Our target is the putative divalent-cation tolerance protein CutA, from Strongyloidea.

Here is its sequence: MAASLGSTLSRMRNIRVVYVTAPTKDVALQIARAAVQRKVAACVNIVPGVTSIYEWEGKLHEDSEVVLIFKTQEKHVEELHKVVVENHNYEIPAFVSIATDAESSQYANWLLNQTK

And here is the minibinder we start from: MSVLEQFKKAMAKAYPAIKRLLVSVSLRKFGMSMKDLDRYEAEPLDIEQDGDTVYASGTIYVYARGRRIRIRFNMVFEDGFMSVEVEMEELPN

In silico complex, binder last:
Amino acid sequence: MAASLGSTLSRMRNIRVVYVTAPTKDVALQIARAAVQRKVAACVNIVPGVTSIYEWEGKLHEDSEVVLIFKTQEKHVEELHKVVVENHNYEIPAFVSIATDAESSQYANWLLNQTK
Amino acid sequence: MSVLEQFKKAMAKAYPAIKRLLVSVSLRKFGMSMKDLDRYEAEPLDIEQDGDTVYASGTIYVYARGRRIRIRFNMVFEDGFMSVEVEMEELPN
């Protein structure tokens, strides 16, 4: 049964933006390189200089962090998570996957080709 | 540490950033940007645990340039992995 071209194109447009935090830029770079090399992310933006302010166990915390923003396909999100865990010494506090609509066929095709 | 405590610790740290990302994405979906933002209001999360999995749901209202967006989201947390699914709708005024 050839459910074929329409289904394939529809599934190829399931792009995810994934938000992850890391404790340092060195850890962020390690994760980002692994994700791109293993083709589970098309690209990664690394945003240094983030301060996270939160309350935990009745105390106010202020942590310096680095944010990673990955672009990938829905089908690679679980493997991306494994890459993140494998390249991190501690628990990763957040891994957030958000579906996005593809606006550009050229960008979507590039992304899909980078993450085949 | 229990999966619920793991979730609460992760969210204490990450939830402000998750909210800001959701707000930013919602504004872009409806043709705006963060510079158009007046304010947003997040309702408390509804949190349930089932075995080693935590489910949470929430609602954020975004107010920008006289328009109102409702973000409804569901979180699934397991093994340090949090997946967020969202529905975003502009509400009439």
């Amino acid at each position: 049964m050839a459910a074929s071209l329409g289904s394939t194109l529809s599934r190829m447009r399931n792009i995810r933006v994934v938000y992850v935090t890391a404790p340092t830029k060195d850890v962020a770079l390690q994760i980002a390189r692994a994700a791109v090399q293993r083709k589970v992310a098309a690209c990664v933006n690394i945003v240094p200089g983030v301060t996270s302010i939160y309350e935990w166990e009745g105390k106010l915390h202020e942590d310096s962090e680095v944010v990673l923003i990955f672009k990938t396909q829905e089908k690679h999100v679980e493997e991306l998570h494994k890459v993140v865990v494998e390249n991190h010494n501690y628990e990763i506090p957040a891994f957030v996957s958000i579906a996005t609509d593809a606006e550009s066929s050229q960008y979507a095709n590039w992304l899909l080709n980078q993450t085949k | 540490m229990s999966v619920l405590e793991q979730f609460k610790k992760a969210m204490a740290k990450a939830y402000p950033a998750i909210k800001r990302l959701l707000v930013s994405v919602s504004l872009r979906k409806f043709g705006m940007s963060m510079k158009d933002l007046d304010r947003y209001e997040a309702e408390p999360l509804d949190i349930e645990q089932d075995g080693d999995t935590v489910y949470a749901s929430g609602t954020i209202y975004v107010y920008a340039r006289g328009r109102r967006i409702r973000i409804r989201f569901n979180m699934v947390f397991e093994d340090g992995f949090m997946s967020v699914e969202v529905e975003m709708e502009e509400l009439p005024n």

Every structure and every change in binding you'll hear about is a computer prediction, with nothing measured in the lab.

We begin with Gly80→Ile, in a loop of the binder. Between the starting design and this variant, neither is predicted to be the better binder. Glycine only grazes the target's His81, Ile92 and Phe95, while isoleucine rests against the target's Pro93. That new nonpolar contact brings no clear benefit, so the starting design remains the current lead.

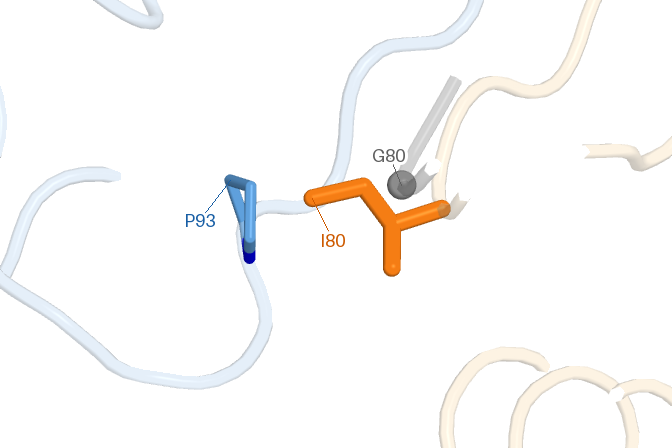
Gly80→Ile beside the target's Pro93, with the old side chain in gray, the new one in orange and the target in blue. These views use one predicted model apiece and draw its polar contacts as dashes; the text counts only contacts that most of the models share.

Next, Met82→Leu, in the binder's fifth strand, is expected to leave affinity intact. Met82 makes a backbone-to-backbone hydrogen bond with the target's Phe95. With leucine the binder shifts, and the residue bonds to the backbone of the target's Ser97 and leans on its Val96. One strand pairing seems to substitute for another, and we keep methionine.

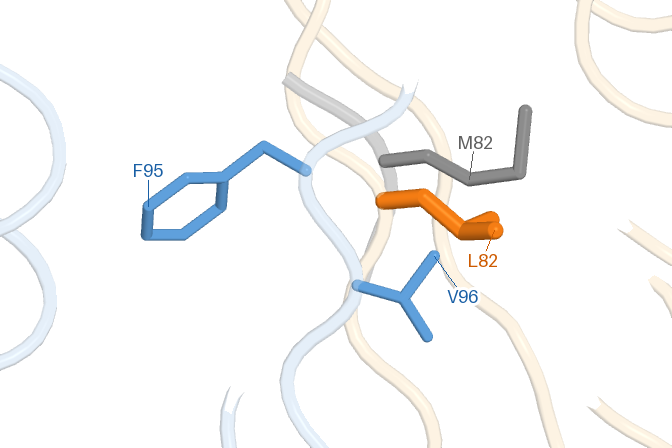
Met82→Leu, with the target's Phe95 and Val96.

Now over to the binder's first helix. The thing to know about Ala17→Ile is that it leaves the predicted interaction alone. Both side chains sit against the target's Tyr19, so the extra bulk finds no new partner. A salt bridge does appear between the binder's Arg28 and the target's Glu103, but it isn't enough to displace the current lead.

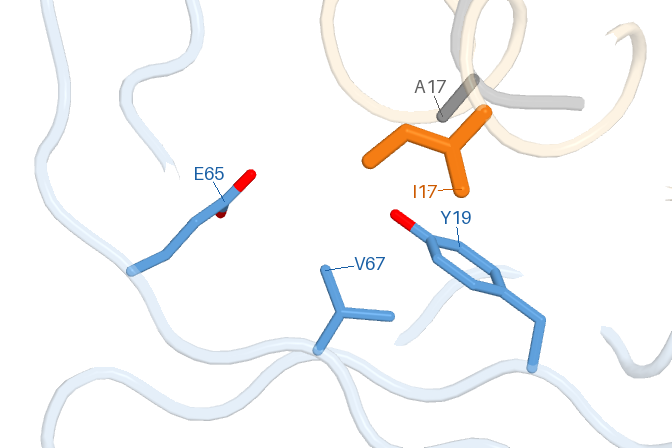
Ala17→Ile, near the target's Tyr19, Glu65 and Val67.

With Asp79→Leu in place, back in the binder's loop, modelled binding is about the same as for the current lead. Aspartate just brushes the target's His81, and leucine has no lasting contact with the target at all. A greasy side chain presumably needs something to bury itself against before it can help. Asp79 stays.

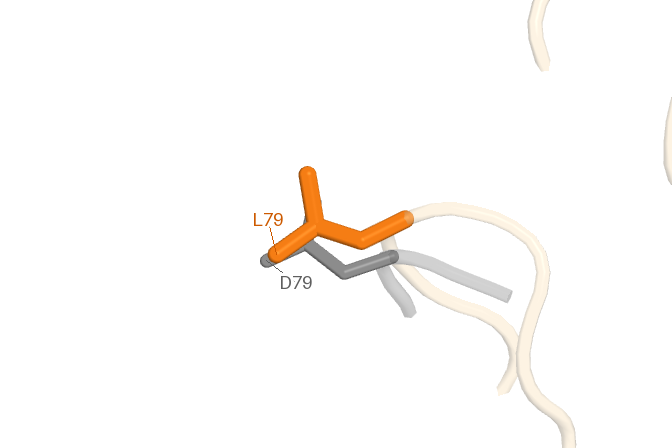
Asp79→Leu, with no target residue near enough to be drawn.

Round five is Lys29→Asn, on the first helix. Put this variant beside the current lead, and the prediction favors neither. Each side chain makes only glancing contact with the target's Asp101, which may be why removing the positive charge matters little here. The backbone hydrogen bond from the binder's Met82 to the target's Phe95 also goes, at no evident cost. We carry on with lysine.

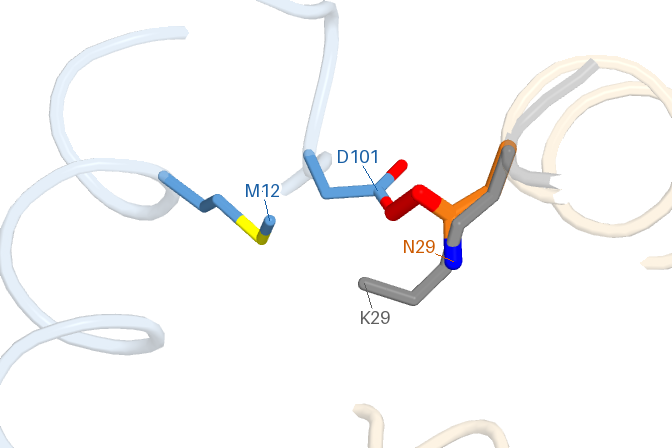
Lys29→Asn near the target's Met12 and Asp101, with the old binder laid onto the new pose.

Ala14→His, on the same helix, is expected to raise affinity for the target. Alanine scarcely reaches the target's Ala94, whereas histidine settles against both Ala94 and Thr21. The likely reading is that there is room here that a methyl group can't fill, and a longer side chain with some polar character suits it. This variant becomes the current lead.

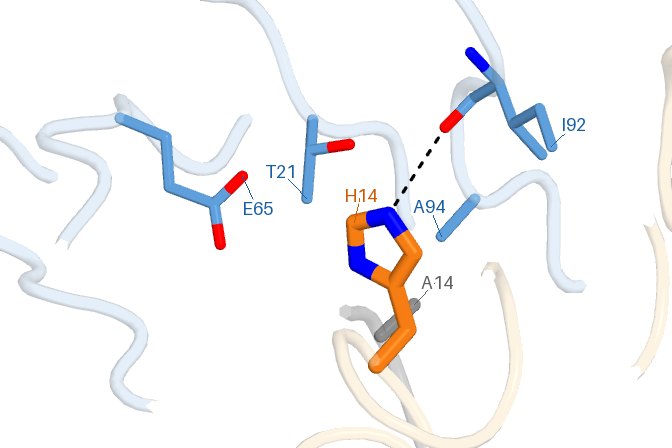
Ala14→His among the target's Thr21, Glu65, Ile92 and Ala94.

At that same position, the thing to know about His14→Gln is that computed binding hardly moves. Glutamine keeps the contact with the target's Ala94 and gives up Thr21, while the binder's Ser83 gains a hydrogen bond to the target's Arg16. So the ring itself appears dispensable, and another polar side chain of similar reach will serve. Histidine is carried forward.

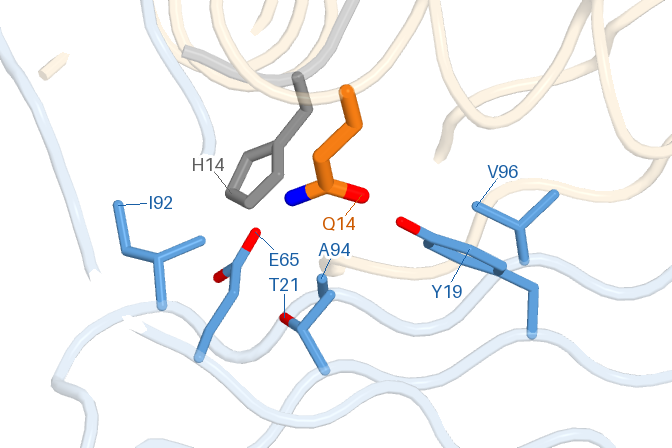
His14→Gln, surrounded by target residues including Tyr19, Thr21 and Ala94.

With Ala12→Ile in the first helix, predicted binding is on a par with the current lead. Alanine skims the target's Tyr54, Glu55 and Trp56, and isoleucine makes fuller contact with the aromatic rings. Elsewhere, the binder's His14 now touches and hydrogen-bonds to the target's Tyr19, and its Ser83 bonds to the target's Arg16. The contacts don't explain why all this yields no gain. Alanine stays.

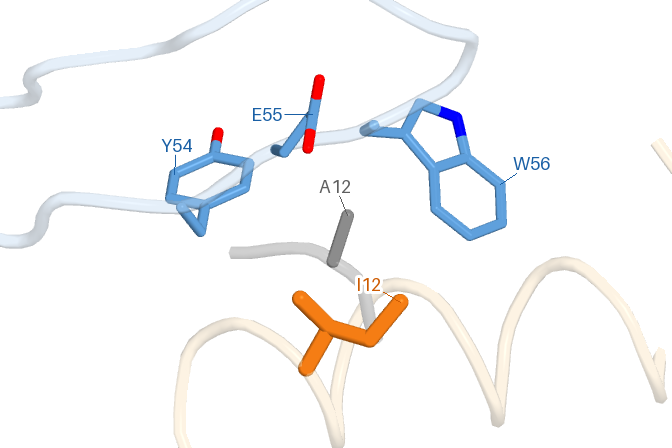
Ala12→Ile, with the target's Tyr54, Glu55 and Trp56.

Round nine takes us to the fifth strand, with Phe81→Trp. Of the two, the current lead and this variant, the better predicted binder is the variant. Phenylalanine lies against the target's His81, Val84, Val85 and Pro93. Tryptophan keeps the target's His81, but otherwise engages Val77 on the target's helix and Phe95 on its strand. The gain may come from how the residue sits in this largely nonpolar patch, which needn't be a matter of size. Trp81 joins the current lead.

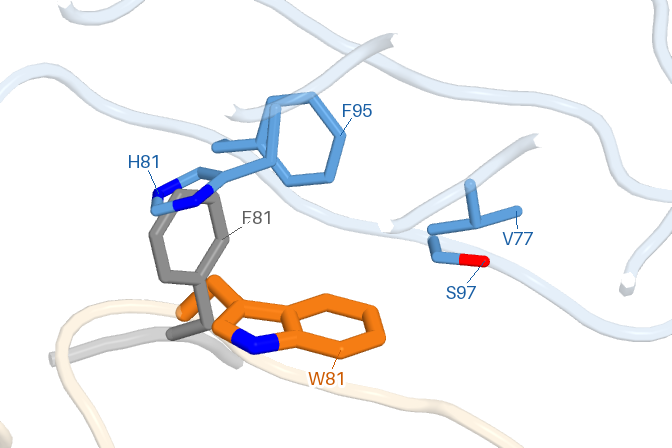
Phe81→Trp with the target's Val77, His81, Phe95 and Ser97, the old binder superimposed on the new pose.

Further along that strand, Val86→Pro is expected to raise affinity, and by a large margin. Valine is only loosely in touch with the target's Ile98 and Ala99. Proline nestles against both, and its backbone accepts a hydrogen bond from the target's Arg13. Proline often disrupts strands, because it has no backbone amide hydrogen to donate. But its ring also restricts the chain, and here it may hold a shape that fits the target. We take this variant as the current lead.

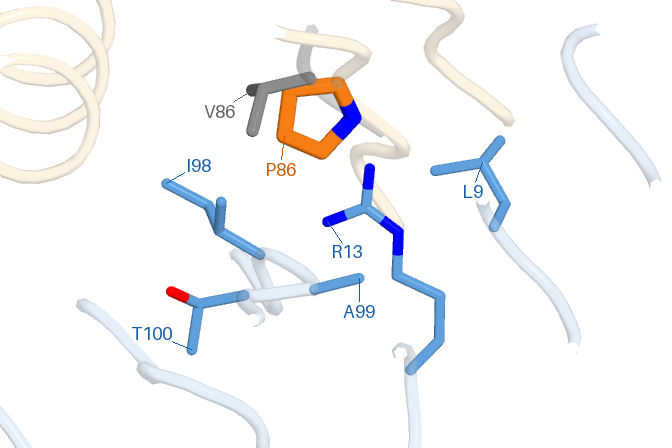
Val86→Pro, with the target's Leu9, Arg13, Ile98, Ala99 and Thr100.

Close by in the binder is Val84→Gln, and the thing to know is that it greatly weakens the modelled interaction. Valine pairs its backbone with the target's Ser97 and Ala99 and lays its side chain against Ile98. Glutamine keeps the Ser97 bond and touches the target's Val96, but loses Ala99 and Ile98. The bond from the binder's Pro86 to the target's Arg13 goes too. Valine is branched, nonpolar and at home in strands, so a flexible polar replacement probably loosens both the pairing and the hydrophobic contact. We keep valine.

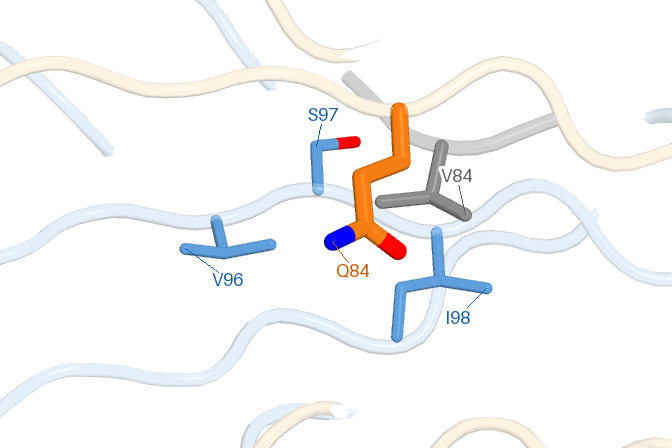
Val84→Gln, alongside the target's Val96, Ser97 and Ile98.

With Ala12→Thr in place on the first helix, computed binding is about level with the current lead. Like isoleucine before it, threonine meets the target's Tyr54 and Trp56, which alanine only skims, and again we stay with alanine. Notice that this variant also loses the bond between the binder's Pro86 and the target's Arg13. That suggests proline's benefit doesn't depend on that bond.

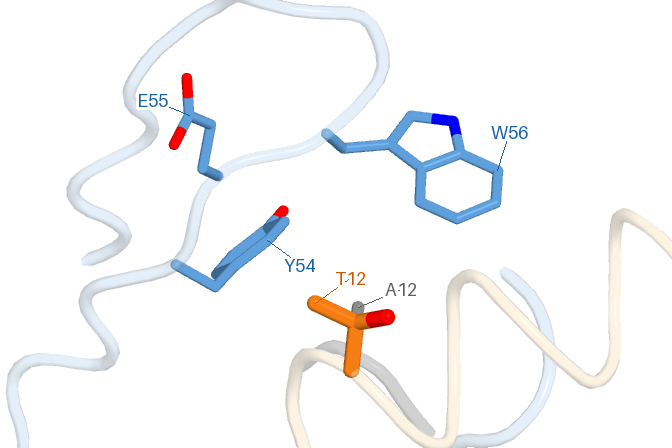
Ala12→Thr, with the target's Tyr54, Glu55 and Trp56.

Now Val25→Leu, further along the helix. Between the current lead and this variant, the prediction picks the variant as the better binder. Valine falls just short of proper contact with the target's Thr100 and Ala102. Leucine, longer by a carbon, presses against Thr100. That extra nonpolar reach plausibly closes a small gap, and Leu25 goes into the current lead.

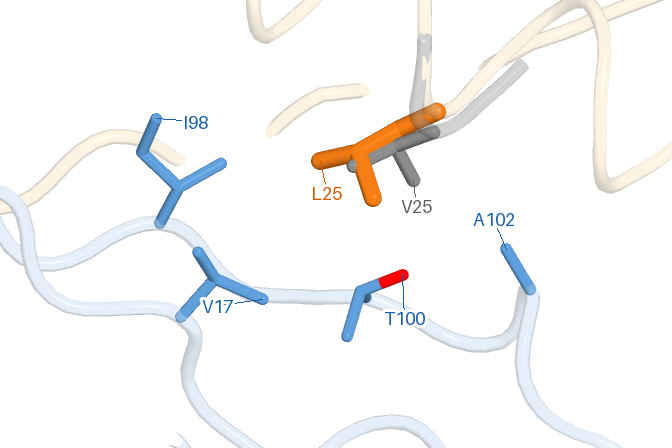
Val25→Leu, facing the target's Val17, Ile98, Thr100 and Ala102.

Leu25→Tyr in the binder is expected to lower affinity for the target. Tyrosine still contacts the target's Thr100 and even adds a hydrogen bond to the backbone of its Asp101. However, the binder's Arg28 comes away from the target's Ala102. The ring may be too bulky for the spot, disturbing a neighbor by more than the new bond repays. Leucine stays.

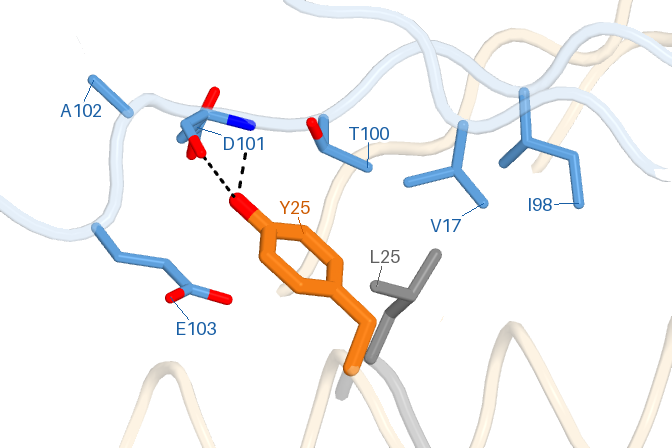
Leu25→Tyr, with target residues including Thr100, Asp101, Ala102 and Glu103.

One helical turn on, the thing to know about Lys29→Arg is that it leaves predicted binding much as it was. In the current lead, lysine now lies against the target's Asp101 and forms a salt bridge with it. Arginine does the same and also reaches the target's Ala102. Either positive side chain seems to serve, so we keep lysine.

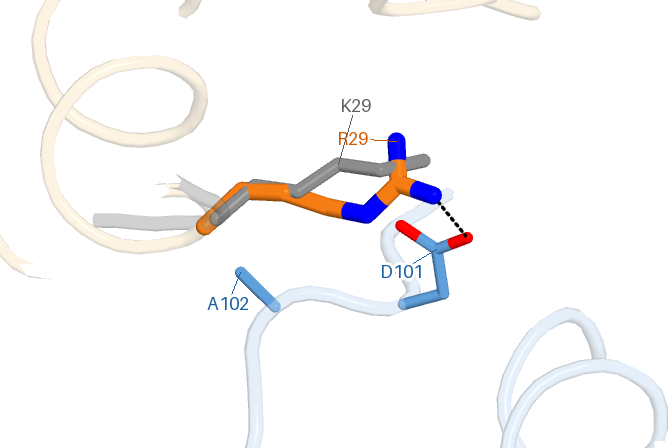
Lys29→Arg, next to the target's Asp101 and Ala102.

With Trp81→Val in the fifth strand, modelled binding is about the same as for the current lead. Valine loses the target's Val77 but holds on to its His81 and Phe95, so a large ring is apparently unnecessary. Tryptophan and valine share the Phe95 contact, which phenylalanine lacked going into round nine. Still, phenylalanine had it in the starting design, so that is a partial explanation at best. Tryptophan is retained.

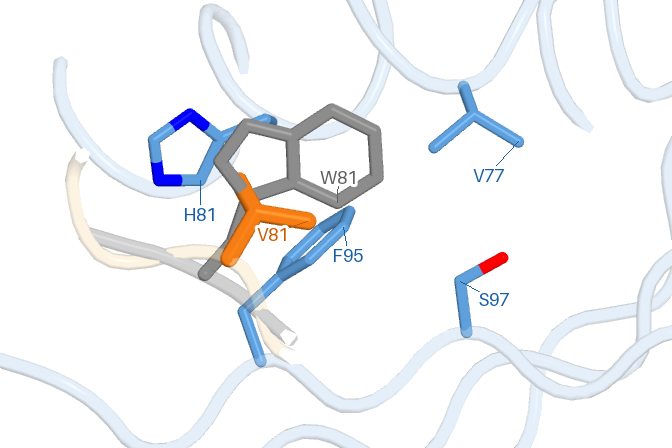
Trp81→Val, with the target's Val77, His81, Phe95 and Ser97.

The best design overall, then, carries the swaps Ala14→His, Val25→Leu, Phe81→Trp and Val86→Pro. It is predicted to bind far better than the starting design, and its interface is modelled with confidence.

Here is its sequence: MSVLEQFKKAMAKHYPAIKRLLVSLSLRKFGMSMKDLDRYEAEPLDIEQDGDTVYASGTIYVYARGRRIRIRFNMVFEDGWMSVEPEMEELPN

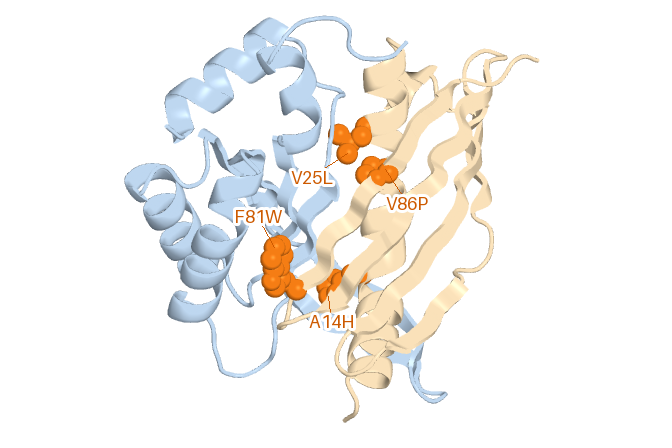
The whole final complex, with the target in pale blue, the binder in pale orange and the side chains that differ from the start as orange spheres.

So what does this target want? The predictions favor a binder strand that pairs with the target's strand from Phe95 to Ala99, through the backbones of binder positions 82 and 84. They favor methionine or leucine at 82, nonpolar, branched valine at 84, and proline at 86, against the target's Ile98 and Ala99. At binder position 81, tryptophan and valine do about equally well against the target's His81 and Phe95.

On the binder's helix, they favor histidine or glutamine at 14, reaching the target's Ala94, and a medium-sized nonpolar leucine at 25, reaching its Thr100. Around these, the binder's Ile18 and Leu21 cover the target's Val96 and Ile98, and its Lys8 and Lys9 lie against the target's Trp56. The binder's Lys13, Arg28 and Lys29 offer positive charge to the target's acidic residues. Of those supporting positions only 29 is varied, so the importance of the others is inferred from the structure alone.

As for what to avoid, the predictions argue against a flexible polar residue like glutamine at binder position 84 and a bulky ring like tyrosine at 25. And they give no reward for the larger or greasier side chains tried at 12, 17, 79 and 80, even where those add contact with the target.